# Tuning a minibinder against VirK

The target is the VirK protein: MPRLAPAALVATLFCTCALPAWASASLNTRAQVLAALKAGDDVSLSTDLSRCTPEQGTPPSQTRGGRHIDAYRITEDGTAAFSGSHFTVANDGKPIQQFMRYQLGADGSVRFTTYMYDLPGLQQRGPMLAYQCAINQGIRFHAD

The starting binder is: GYYRAYLELLDKDGNVVAKSPAKKVPKGKPAEYSAEELSKIFKSFSKKYDLSKYSFEEYYDDD

Every structure and binding outcome here comes from prediction, and none from measurement.

## The loop and strands facing the target's sheet

The binder's loop residue P30 rests on the target's T75, T79, A81 and Q103, loop residue S52 on its F87, and strand residue E57 on its A71. What does P30Y/S52K/E57M do?

It ranks far higher and becomes the baseline. Y30 lies against the target's T79, A80, A81 and Q103 and hydrogen-bonds to the backbone of A80 and L104. K52 stays on the target's F87, while M57 extends to its Y72 and R73. The binder's Y3 gains hydrogen bonds, though D62 loses a salt bridge. The new packing and bonds probably outweigh the losses, but the mutations share the credit.

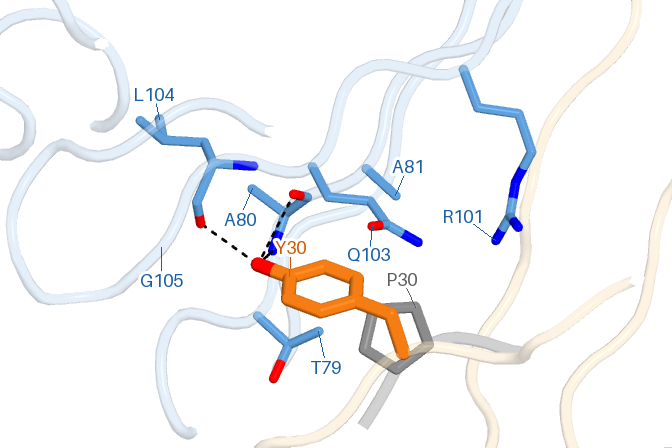
P30Y, with the old side chain gray and the new one orange, among target residues in blue, including T79, A80, Q103 and L104. Throughout, dashed lines are the polar contacts of just the one model drawn; the text goes by what most predictions agree on, which may be fewer bonds.

In the binder, Y3 hydrogen-bonds to the target's T75 and D77, Y33 lies on its R101, and S46 grazes its L122. How does Y3W/Y33Q/S46I fare?

Much worse in rank, with no reliable pose. Removing two interface tyrosines may cost both polar contacts and flat packing surface.

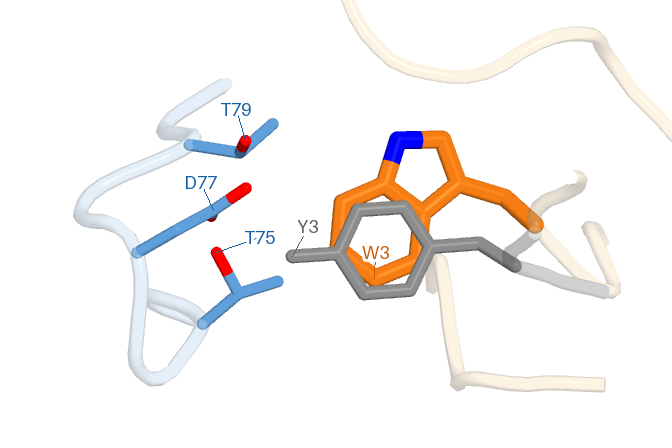
Y3W overlaid on the baseline pose, near the target's T75, D77 and T79.

Binder strand residue F56 sits on the target's S85 and F99, while Y6 and A18 make no lasting contact. What follows from Y6R/A18G/F56W?

The trio is predicted to stabilize the complex and is carried forward. W56 spreads over the target's S83, G84, F99, M100 and R101, with hydrogen bonds to S83, G84 and S85. R6 and G18 still make no lasting contact, so the larger ring and its NH are the likeliest cause, though this trial does not isolate them.

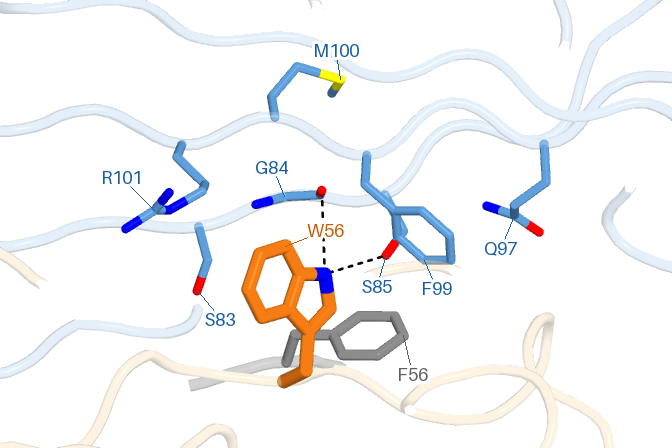
F56W beside the target's S83, G84, S85, F99 and R101.

The binder's E32 and E58 form salt bridges with the target's R111 and R101, respectively, and its helix residue L38 meets the target's F99, Y115 and Y117. What is the effect of E32L/L38F/E58Q?

The predicted effect is strongly negative, and the binder cannot be placed with confidence. Neutralizing the partners of both arginines is a plausible cause.

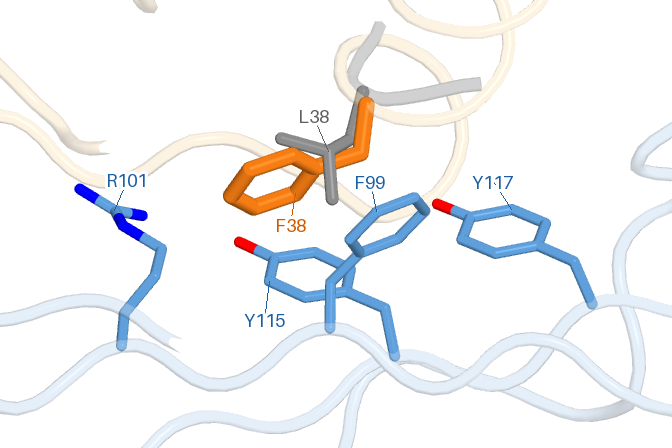
L38F overlaid on the baseline pose, with the target's F99, Y115 and Y117.

## The helix and its neighboring loops

L51, in a binder loop, only brushes the target's F99 and L122. How does L51T compare?

It ranks far lower. T51 has no stable contact, and the binder's distant Y3 lets go of the target's T75 and D77. The small local loss hardly explains this; perhaps leucine supports the binder's own fold.

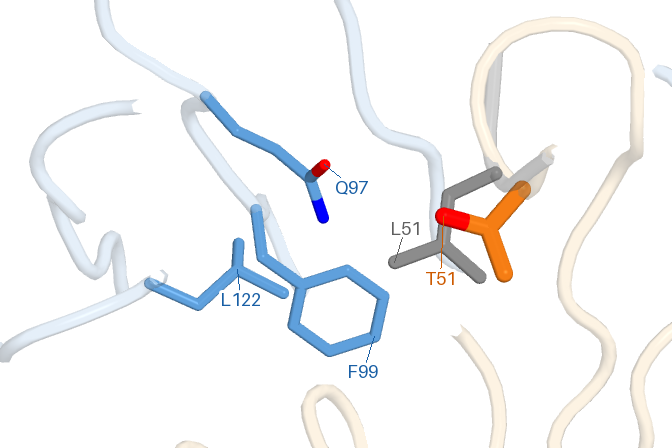
L51T near the target's Q97, F99 and L122.

The binder's L38 and W56 both contact the target's F99, and helix residue K43 leans on its L122. What happens with L38Y/K43H/W56L?

The variant badly underperforms in silico and has no trustworthy pose. Leucine lacks tryptophan's broad face and NH, while tyrosine may crowd position 38.

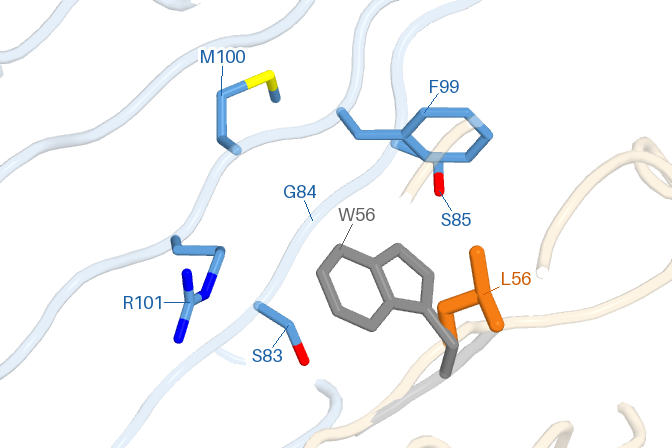
W56L overlaid on the baseline pose, by the target's S83, S85 and F99.

In the binder, loop residue K27 skims the target's D77, A31 makes a backbone hydrogen bond to its R101, and L38 faces its aromatic patch. Where does K27F/A31P/L38F land?

Far below the baseline in rank. F27 touches the target's E76, P31 keeps the backbone bond, and F38 keeps leucine's partners, but the binder's Y3 loses the target's T75 and D77. The altered loop may shift that edge, although these contacts identify no single cause.

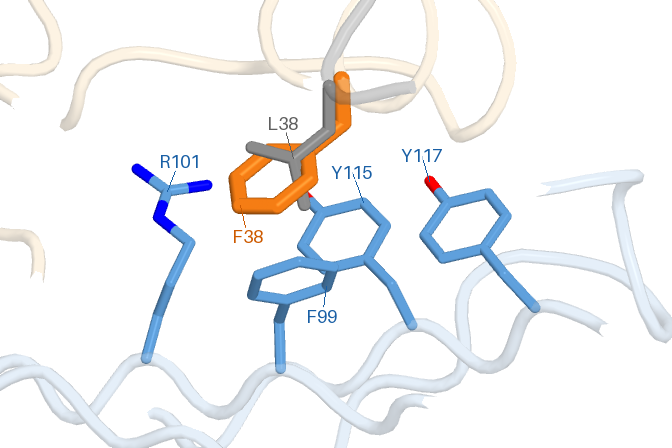
L38F against the target's F99, R101, Y115 and Y117.

The binder's K43 lies against the target's L122. What does K43S do on its own?

It ranks about the same, and the baseline stays. S43 just grazes the target's G121 and L122, suggesting that lysine's length and charge contribute little.

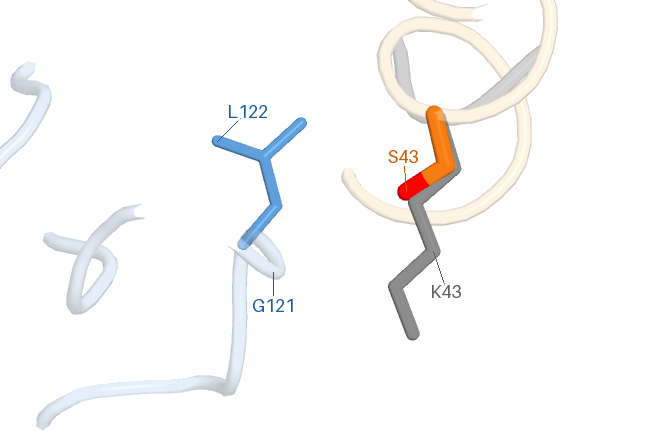
K43S next to the target's G121 and L122.

## Aromatic residues along the sheet

The binder's Y30 hydrogen-bonds to the backbone of the target's A80 and L104, W56 covers its S83 and F99, and E58 pairs with its R101. What comes of Y30F/W56F/E58L?

It is predicted to destabilize the complex severely, leaving the pose uncertain. Each mutation removes a polar group: a hydroxyl, a ring NH or a carboxylate. Hydrophobic bulk apparently cannot replace them together.

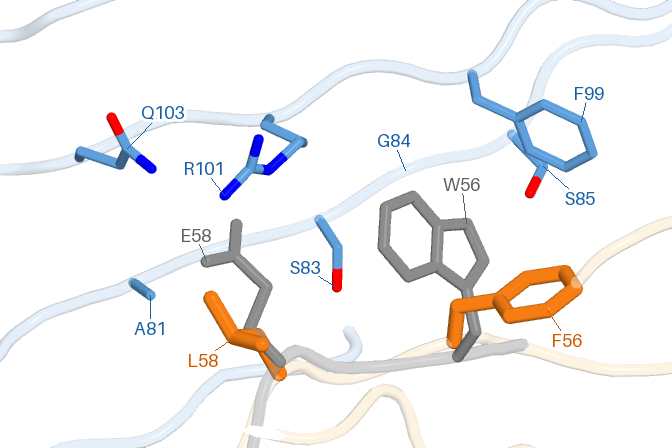
W56F and E58L overlaid on the baseline pose, near the target's A81, S83, F99 and R101.

Binder residue Y30 spans the target's T79, A80, A81 and Q103, E36 brushes its Q124, and L38 meets its F99, Y115 and Y117. How does Y30I/E36L/L38I perform?

It ranks worse. L36 and I38 keep their predecessors' contacts, but I30 retains only the target's Q103, and the binder's Y3 loses the target's T75 and D77. Isoleucine's shorter reach and missing hydroxyl at position 30 are the likeliest explanation.

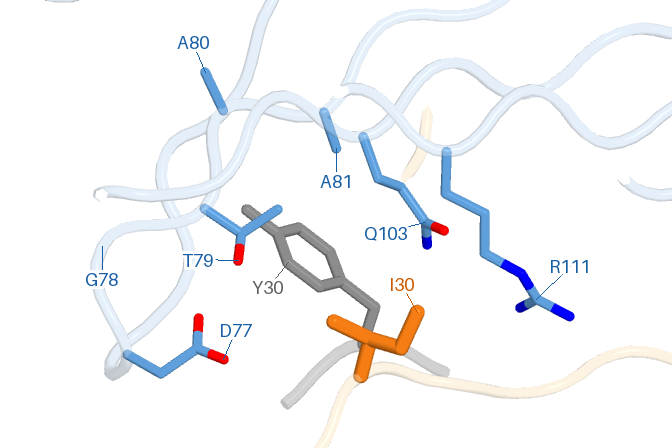
Y30I with the target's T79, A80, A81 and Q103.

Y59, on a binder strand, rests against the target's R73. What does Y59H change?

The predicted effect is negative. H59 makes no steady contact, and the binder's D62 comes near the target's like-charged E76. Tyrosine's larger, electron-rich ring probably suits the arginine better.

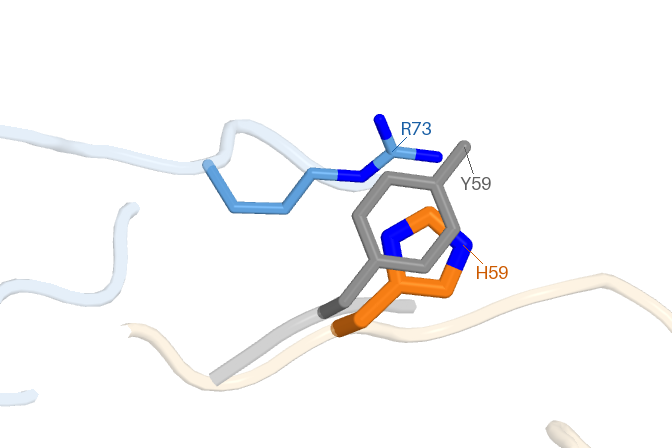
Y59H beside the target's R73.

## The helix beside the target's Y117 and L122

The binder's A35 opens the helix, touching the target's Q124 and bonding through its backbone to the target's Y117. K43 and K52 rest on the target's L122 and F87. What about A35L/K43A/K52N?

It ranks much lower, with no dependable pose. Since serine is tolerated at 43, crowding by L35 or lost packing at 52 seems the likelier cause.

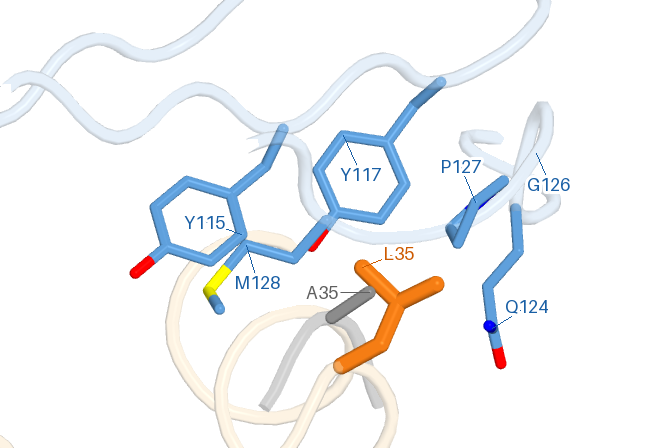
A35L near the target's Y115, Y117 and Q124.

The binder's E36 and S55 lightly touch the target's Q124 and A71, respectively, and K43 meets its L122. How does E36M/K43Q/S55V do?

It underperforms heavily in silico, and its placement is uncertain. Such peripheral contacts do not explain so large a drop.

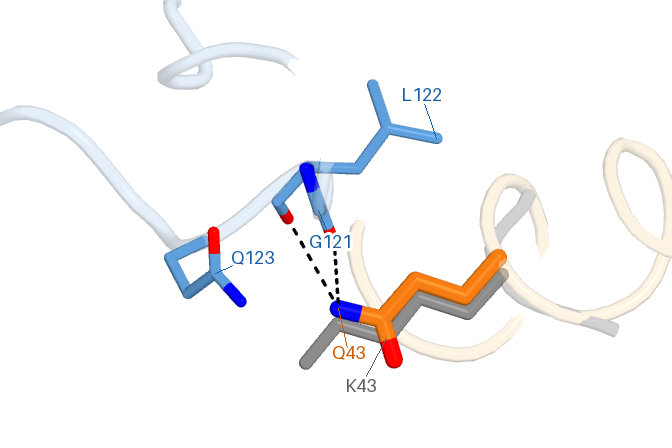
K43Q by the target's G121, L122 and Q123.

## The chain ends and the helix

Y3, on the binder's first strand, packs against and hydrogen-bonds to the target's T75, D77 and T79. What is the result of Y3L?

This single mutation is predicted to destabilize the complex greatly. L3 holds no contact, and the binder's Y30 loses its hydrogen bonds to the target's backbone. Tyrosine probably suits this polar loop and helps seat Y30.

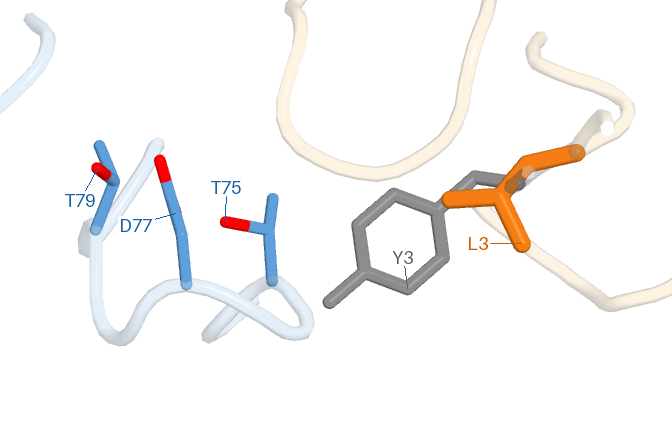
Y3L facing the target's T75, D77 and T79.

Binder loop residue Y60 lies on the target's T79 and makes a backbone hydrogen bond to its R73. How does Y60K compare?

It ranks far worse, and no credible pose emerges. Lysine could still make the backbone bond, so the likely problem is the lost ring or a positive charge near the target's R73 and R101.

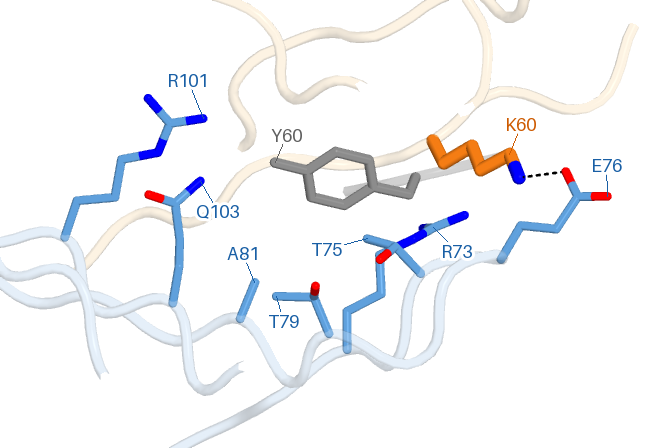
Y60K among the target's R73, T75, T79 and R101.

Along the binder's helix, A35 and S39 sit by the target's Y117, and K43 by its L122. What does A35L/S39E/K43Y bring?

A strongly negative predicted effect, without a reliable pose. Enlarging two small residues may hold the helix away from the target. A35L again accompanies a large drop, but is never tested alone.

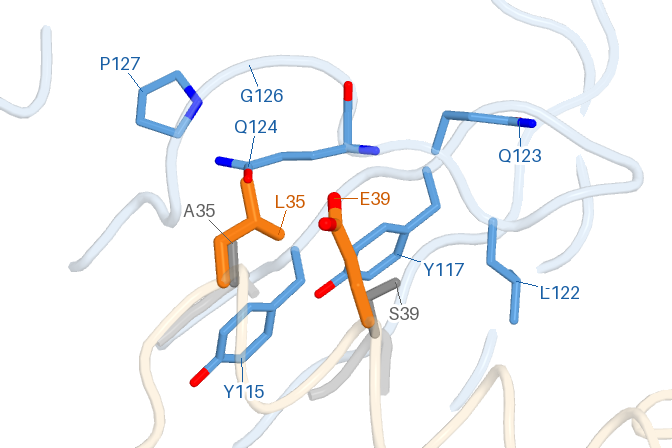
A35L and S39E overlaid on the baseline pose, near the target's Y117, L122 and Q124.

D61, in the binder's tail, has no lasting target contact. What does D61P do?

It outperforms the baseline in silico and replaces it. P61 makes no contact either, but the binder's M57 now packs against the target's Y72 and R73, and Y30 against its L104, while Y3 and L38 give up some contacts. Proline may stiffen the tail and steady the preceding strand.

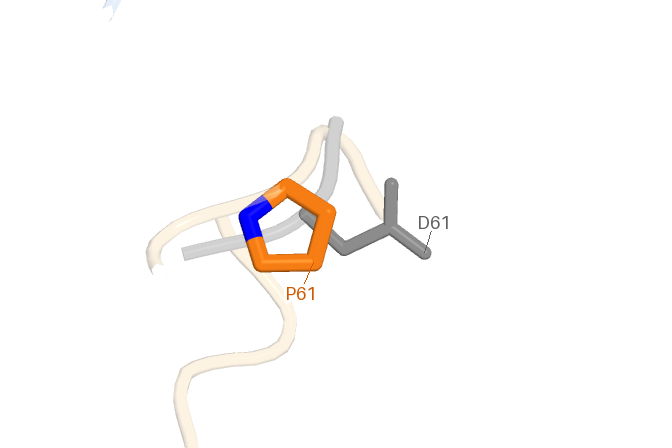
D61P, with no target residue close enough to be drawn.

The binder's K43 and K52 rest on the target's L122 and F87, and Y59 packs against and hydrogen-bonds to its R73. What follows from K43E/K52D/Y59I?

The variant ranks far lower and cannot be confidently placed. Losing Y59's ring fits the Y59H result, and the two charge reversals may add to the cost.

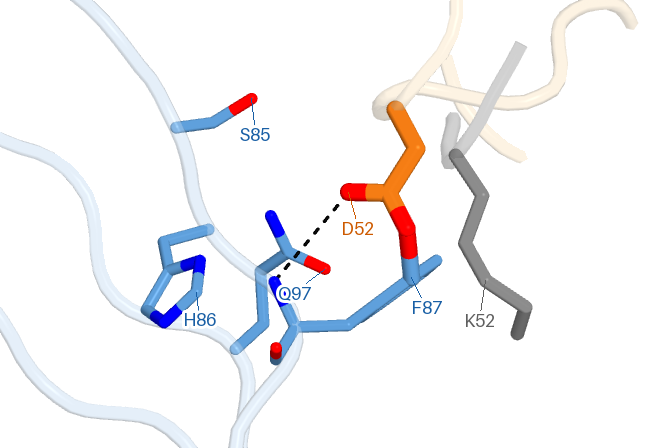
K52D near the target's S85, H86, F87 and Q97.

## What VirK wants from a binder

The best design combines P30Y/S52K/E57M, Y6R/A18G/F56W and D61P. It ranks far above the start and has a confidently predicted interface: GYYRARLELLDKDGNVVGKSPAKKVPKGKYAEYSAEELSKIFKSFSKKYDLKKYSWMEYYPDD

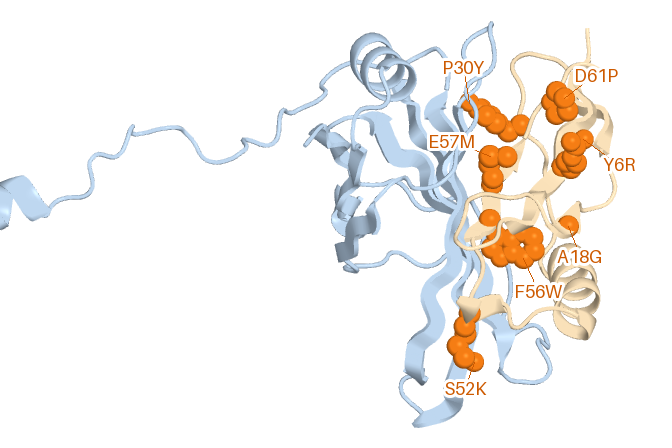
The final complex, with the target pale blue, the binder pale orange and side chains that differ from the start as orange spheres.

The predictions favor aromatic side chains that also offer polar groups. Single mutations support binder tyrosines at 3, for the target's D77 and T79, at 59, for its R73, and at 60, for its T79. Combined mutations point to the binder's Y30, reaching the backbone of the target's A80 and L104, and W56, covering its S83 and F99.

The favored design also pairs its E32 and E58 with the target's R111 and R101, and lays its L38 and F42 on the target's F99. Small residues at binder positions 35 and 39 appear to suit the approach to the target's Y117, while K52 and M57 offer long side chains to its F87 and its A71 to R73 loop. With little or no target contact, leucine is still preferred at binder position 51 and proline at 61, whereas position 43 accepts serine.

The predictions argue against replacing the interface tyrosines, putting a positive charge at binder position 60, or swapping L51 for threonine. Less certainly, they disfavor neutralizing the two paired glutamates and adding bulk where the helix meets the target.